The starting design was a 126-residue nanobody (VHH) that sat with its CDR1 and CDR3 loops against a helix and the neighbouring strands of a bacterial HMA domain-containing protein.

Target sequence: MSIKIKVNGMSCGHCKDRVEKGLAQLSGVKAVRVDLKAGTAEVEGDVTDDTLRTAIDDLGYTYGGHV

Starting nanobody: EVQLLESGGGLVQAGDSLRLSCAASGRTDSIKETGWFRQAPGKEREFVAAISWSDGSTYYADSVKGRFTISRDNAKNTVYLQMNSLKPEDTAIYYCAADVFRRVTPNFGVSAYHYWGQGTQVTVSS

Every structure and effect on binding here was a computed prediction, not a measurement. Numbering runs sequentially along each chain, with no antibody scheme.

In the binder's CDR3, V100 rested on target R33, and F101 covered a strand patch formed by target A31, V32, R33, E42 and E44. Binder R103 paired with target E44, while R102 and V104 made backbone hydrogen bonds to target V32 and K30, respectively. From CDR1, R27 formed a salt bridge with target D35, and K32 formed one with target E20 while lying close to target K16.

## Mutant 1: F101→L

Engineered into the starting design, F101→L was predicted to loosen binding greatly. The phenylalanine ring had spread across the target's strands, touching A31, V32, R33, E42 and E44, and with leucine the nanobody could not be placed reliably. A smaller, branched side chain probably could not cover that patch as a broad aromatic face did.

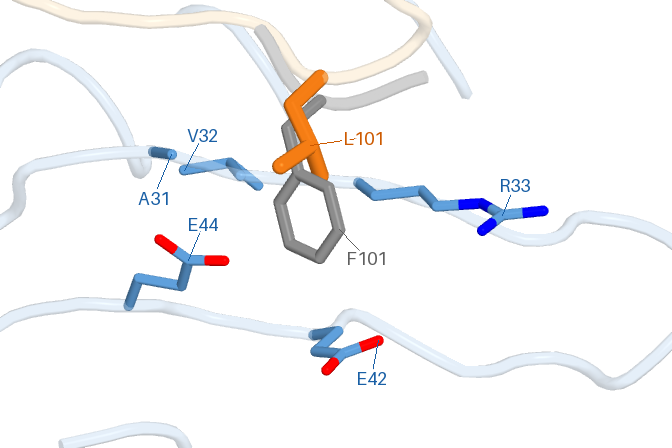
F101→L beside target A31, V32, R33, E42 and E44, with the old side chain in gray, the new one in orange and target residues in blue. The close-ups each come from a single predicted structure, whose polar contacts are dashed; the text counts only contacts that most of the models share.

## Mutant 2: K32→D and R103→P

My guess from the modelling was that K32→D with R103→P weakened binding severely. Binder K32 had bridged to target E20, and R103 had touched target A31 and paired with E44. The mutant had no dependable binding geometry. Aspartate might have been repelled by E20, or proline might have distorted the loop between its backbone hydrogen bonds, but the two effects could not be separated.

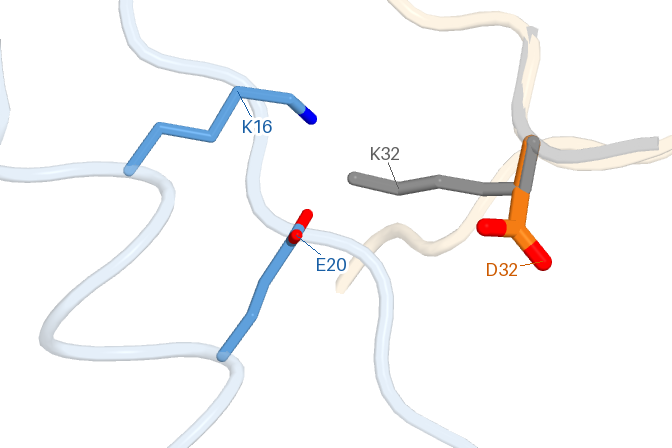
K32→D near target K16 and E20, with the mutant laid onto the earlier design's pose.

## Mutant 3: R102→K and G109→S

Carrying R102→K and G109→S, the modelled complex appeared about as stable as the working design, so neither was kept. Lysine retained arginine's contacts with target E20 and K21 and the backbone bond to V32, and it also reached A24. Binder position 109 had no lasting contact either way. One long, basic side chain seemed able to stand in for another.

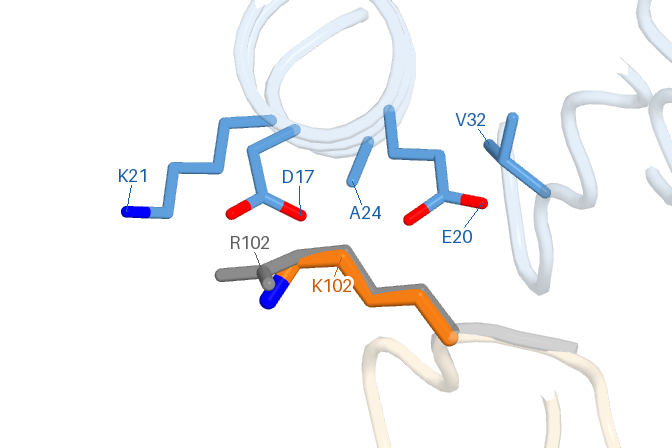
R102→K among target D17, E20, K21, A24 and V32.

## Mutant 4: R102→Q

Against the target, the R102→Q mutant was predicted to perform worse than the working design. Arginine had lain along target E20 and K21 with its backbone bonded to V32, whereas the glutamine version found no convincing placement. A neutral, polar amide may have packed poorly against that helix, though this result alone did not show that a positive charge was needed.

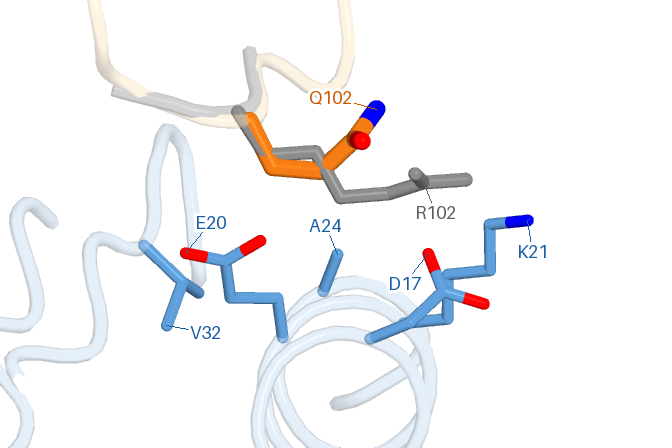
R102→Q with target D17, E20, K21, A24 and V32.

## Mutant 5: F101→R and V104→Y

Built into the working design, F101→R and V104→Y loosened predicted binding sharply. Binder F101 had covered the strand patch and V104 had nestled against target A24 and K30, but with both replaced the docking became uncertain. Arginine would have brought a positive charge toward target R33, and tyrosine may have been too bulky for valine's spot. Either could have been responsible.

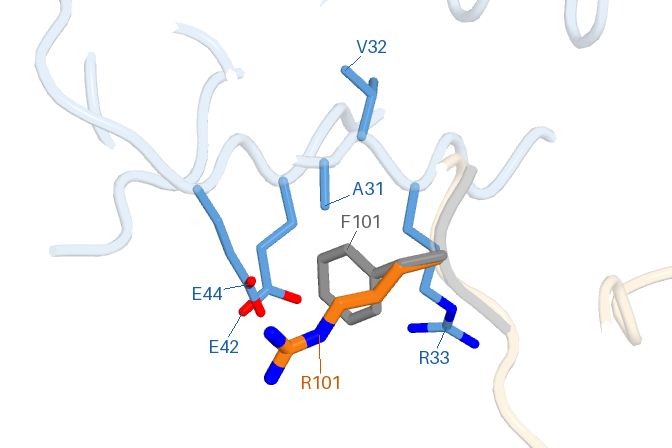
F101→R near target A31, V32, R33, E42 and E44, with the mutant superimposed on the earlier design's pose.

## Mutant 6: D29→Y

My reading of the prediction was that D29→Y weakened binding. Neither aspartate nor tyrosine at this CDR1 position made a consistent contact with the target, so the contacts did not explain the loss. The starting sequence remained the working design.

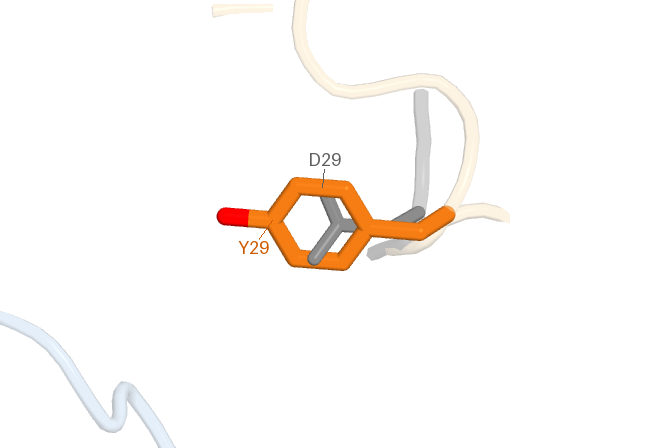
D29→Y, with no target residue close enough to be drawn.

## Mutant 7: V100→T

With V100→T, the computed complex appeared more stable than the working design. Valine had simply leaned on target R33, while threonine made a hydrogen bond to it. The two side chains have nearly the same size and branching, but threonine swaps a methyl for a hydroxyl, so it probably gave the arginine a polar partner without disturbing the fit. T100 was carried forward.

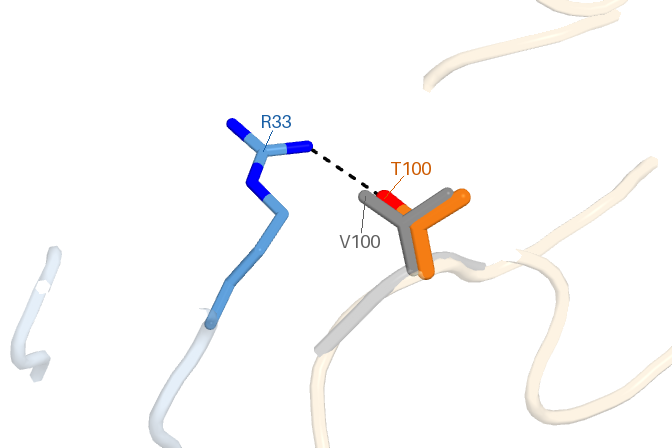
V100→T next to target R33.

## Mutant 8: K32→R

The K32→R mutant was expected to perform on par with the working design. Like lysine, arginine formed a salt bridge with target E20 and sat near the positive charge of target K16. The same attraction and the same repulsion remained, which presumably explained the even result. The replacement was not adopted.

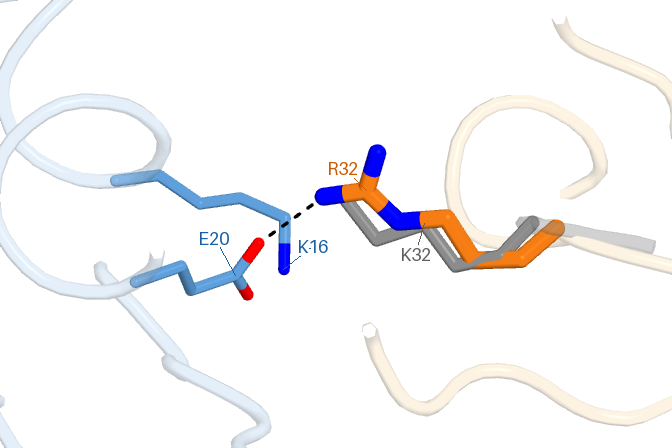
K32→R beside target K16 and E20.

## Mutant 9: Y115→S

Introduced into the working design, Y115→S preserved predicted binding. This CDR3 position held no persistent contact with the target before or after, so the large ring apparently contributed little to the interface. With nothing gained, tyrosine stayed.

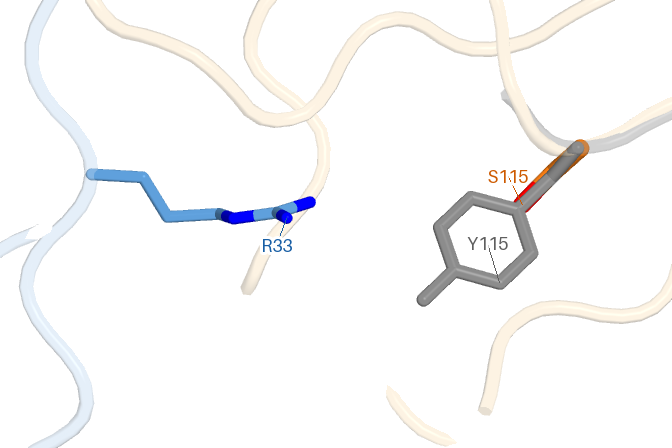
Y115→S shown with target R33.

## Mutant 10: S30→M and F101→W

Going by the model, S30→M together with F101→W strengthened binding greatly. Serine had made no regular contact, but methionine lay against target R33 and D35. Tryptophan kept the contacts with target A31, V32, R33 and E42, though not E44. Elsewhere, binder D29 gained a backbone hydrogen bond to target K16, and binder R103 lost both its contact with A31 and its salt bridge with E44.

The two larger side chains probably buried more surface around target R33, although neither could be credited alone. Both entered the working design.

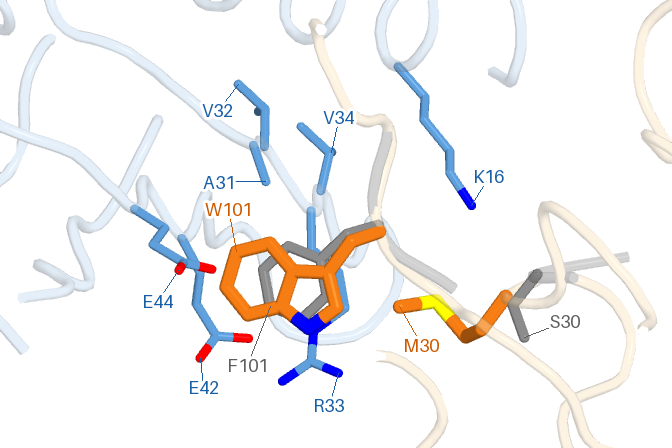
F101→W and S30→M with target K16, A31, V32, R33, V34, E42 and E44.

## Mutant 11: K32→E

Carrying K32→E, the predicted complex looked more stable than the working design. The charge reversal exchanged partners: lysine had paired with target E20 while close to K16, and glutamate paired with K16 while close to E20. Binder R102 also gained a salt bridge with E20 and came near the like charge of target K21, and binder D29 lost its backbone bond to K16.

Since a repulsion remained either way, the benefit may have come from the overall pairing, in which target K16 and E20 each had an oppositely charged partner. E32 was kept.

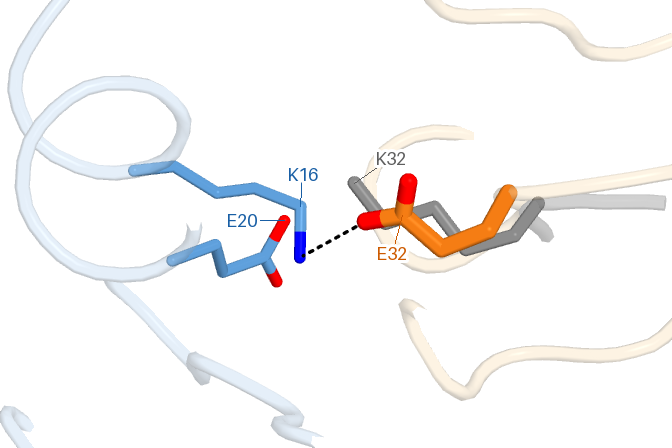
K32→E beside target K16 and E20.

## Mutant 12: D29→V

Against the target, the D29→V mutant was computed to do worse than the working design. Both aspartate and valine only grazed target K16, but binder R27 lost a contact it had by then made with target K37. Together with the tyrosine result, this suggested that aspartate helped indirectly, perhaps through the shape or charge of CDR1. The direct contacts did not settle the matter.

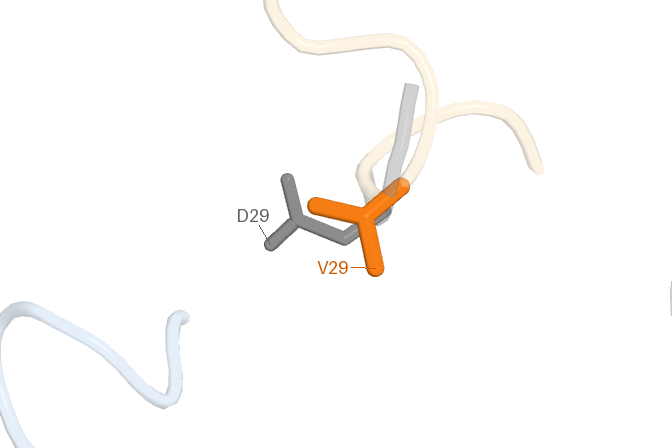
D29→V, with no target residue near enough to appear.

## Mutant 13: R27→S

Engineered into the working design, R27→S was predicted to loosen binding. Arginine had formed a salt bridge with target D35 and rested against K37 in the adjoining loop, while serine kept no stable contact. It most likely lacked both the reach and the charge to hold that edge of the site, and R27 stayed.

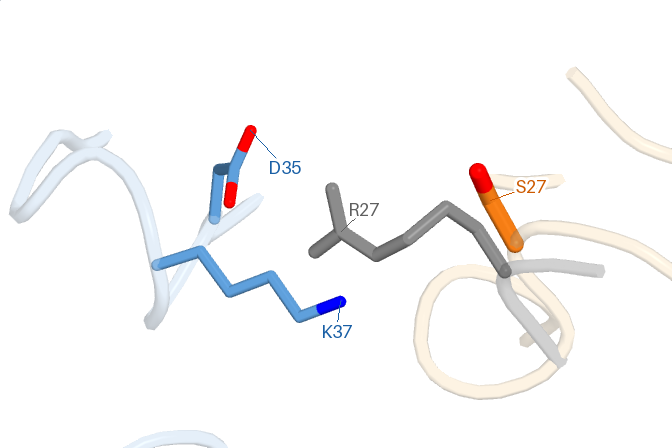
R27→S near target D35 and K37.

## Mutant 14: R102→L

My guess from the prediction was that R102→L left binding about unchanged. By this point arginine had salt bridges with target D17 and E20 and lay against E20 and the like-charged K21. Leucine kept only the packing against E20 and the backbone bond to target V32. The salt bridges may have been worth little, as is common on exposed surfaces, or their loss may have been offset by less repulsion from K21. Arginine was retained.

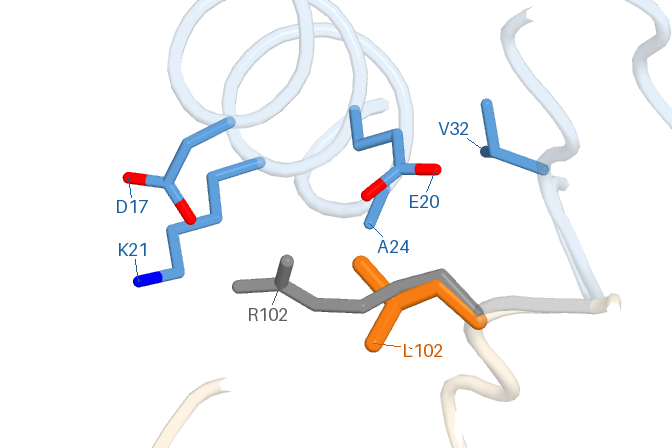
R102→L among target D17, E20, K21, A24 and V32.

## Mutant 15: R102→K

With R102→K, now on its own, the modelled complex appeared as stable as the working design. Lysine touched target E20 and held the backbone bond to V32, but despite its charge it reproduced neither salt bridge. Its contacts matched leucine's, which suggested that packing and the backbone bond were enough here. The working design did not change.

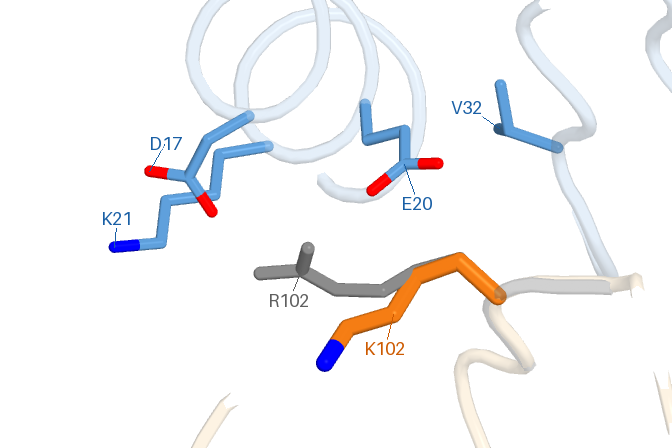
R102→K with target D17, E20, K21 and V32.

## Mutant 16: V104→Q

The V104→Q mutant was predicted to fare worse against the target than the working design. Glutamine preserved the backbone bond to target K30 but gave up valine's packing against A24 and K30, and binder R102 no longer lay against target K21. A compact, nonpolar side chain probably suited the alanine methyl and the lysine's hydrocarbon stem better than a flexible amide did, and V104 remained.

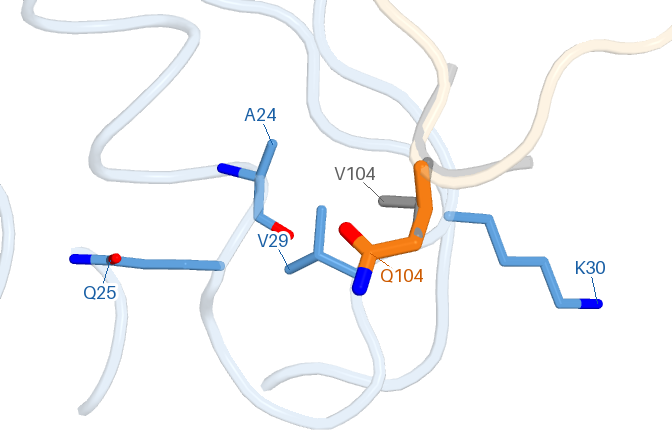
V104→Q beside target A24, Q25, V29 and K30.

## Mutant 17: R102→Y

Placed in the working design, R102→Y preserved binding in the prediction. Tyrosine traded arginine's salt bridges for a position against target E20 and A24, with the backbone bond to V32 intact, and binder W101 picked up a contact with target E44. The site evidently had room for a ring but drew no net benefit from it, so tyrosine was not kept.

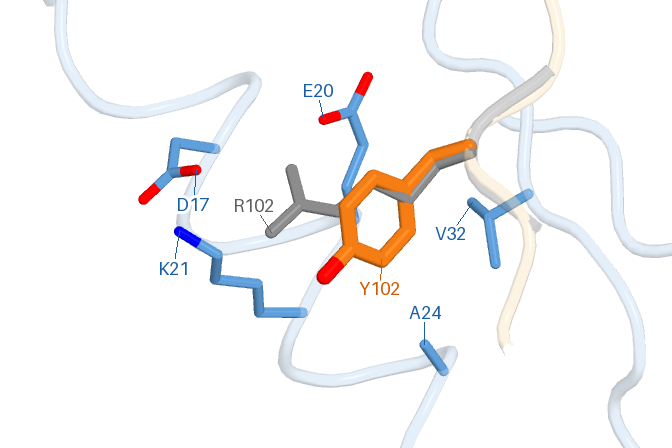
R102→Y among target D17, E20, K21, A24 and V32.

## Mutant 18: T100→Q

As I read the model, T100→Q left binding essentially unchanged. Glutamine hydrogen-bonded to target R33, as threonine had. Considered alongside the original valine, this suggested that a polar partner for R33 mattered more than the exact shape of the side chain. Threonine stayed.

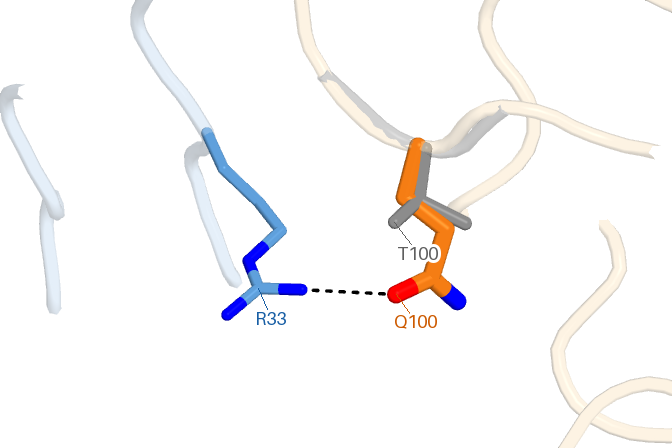
T100→Q next to target R33.

## What the predictions favored

The best design overall was mutant 11, which carried S30→M, K32→E, V100→T and F101→W. It was predicted to bind far better than the starting nanobody, and its interface was modelled with confidence.

Final nanobody: EVQLLESGGGLVQAGDSLRLSCAASGRTDMIEETGWFRQAPGKEREFVAAISWSDGSTYYADSVKGRFTISRDNAKNTVYLQMNSLKPEDTAIYYCAADTWRRVTPNFGVSAYHYWGQGTQVTVSS

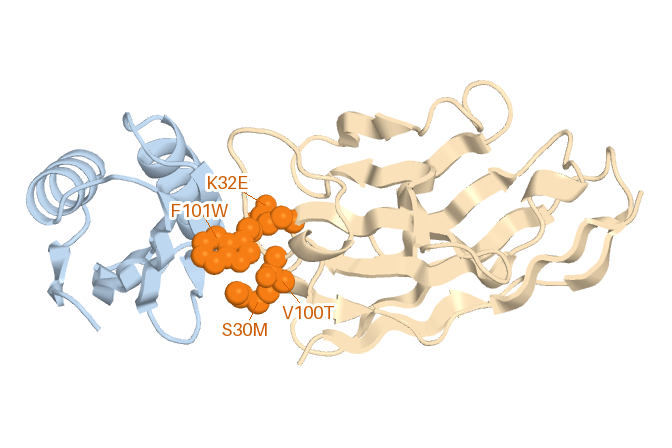
The whole final complex, with the target in pale blue, the binder in pale orange and the side chains that differ from the start as orange spheres.

The predictions favored a binder that surrounded target R33, with a large aromatic at position 101, a hydrogen-bonding threonine or glutamine at 100, and methionine at 30, although M30 and W101 were only introduced together. They also favored a CDR3 backbone bonded to target V32 and K30, with a compact hydrophobic residue at 104 against target A24 and K30. In CDR1, the preferred charges were arginine at 27 for target D35, glutamate at 32 for target K16, and aspartate at 29 for less obvious reasons.

Binder position 102 was more forgiving than its salt bridges implied. Arginine, lysine, leucine and tyrosine came out alike, and only glutamine, tried in the starting design, did worse. Position 115 could also lose its ring without apparent cost.

Predicted binding suffered with leucine at 101, glutamine at 104, serine at 27, and tyrosine or valine at 29. It also fell steeply with K32→D plus R103→P and with F101→R plus V104→Y, which counted against those pairs without showing which member did the damage.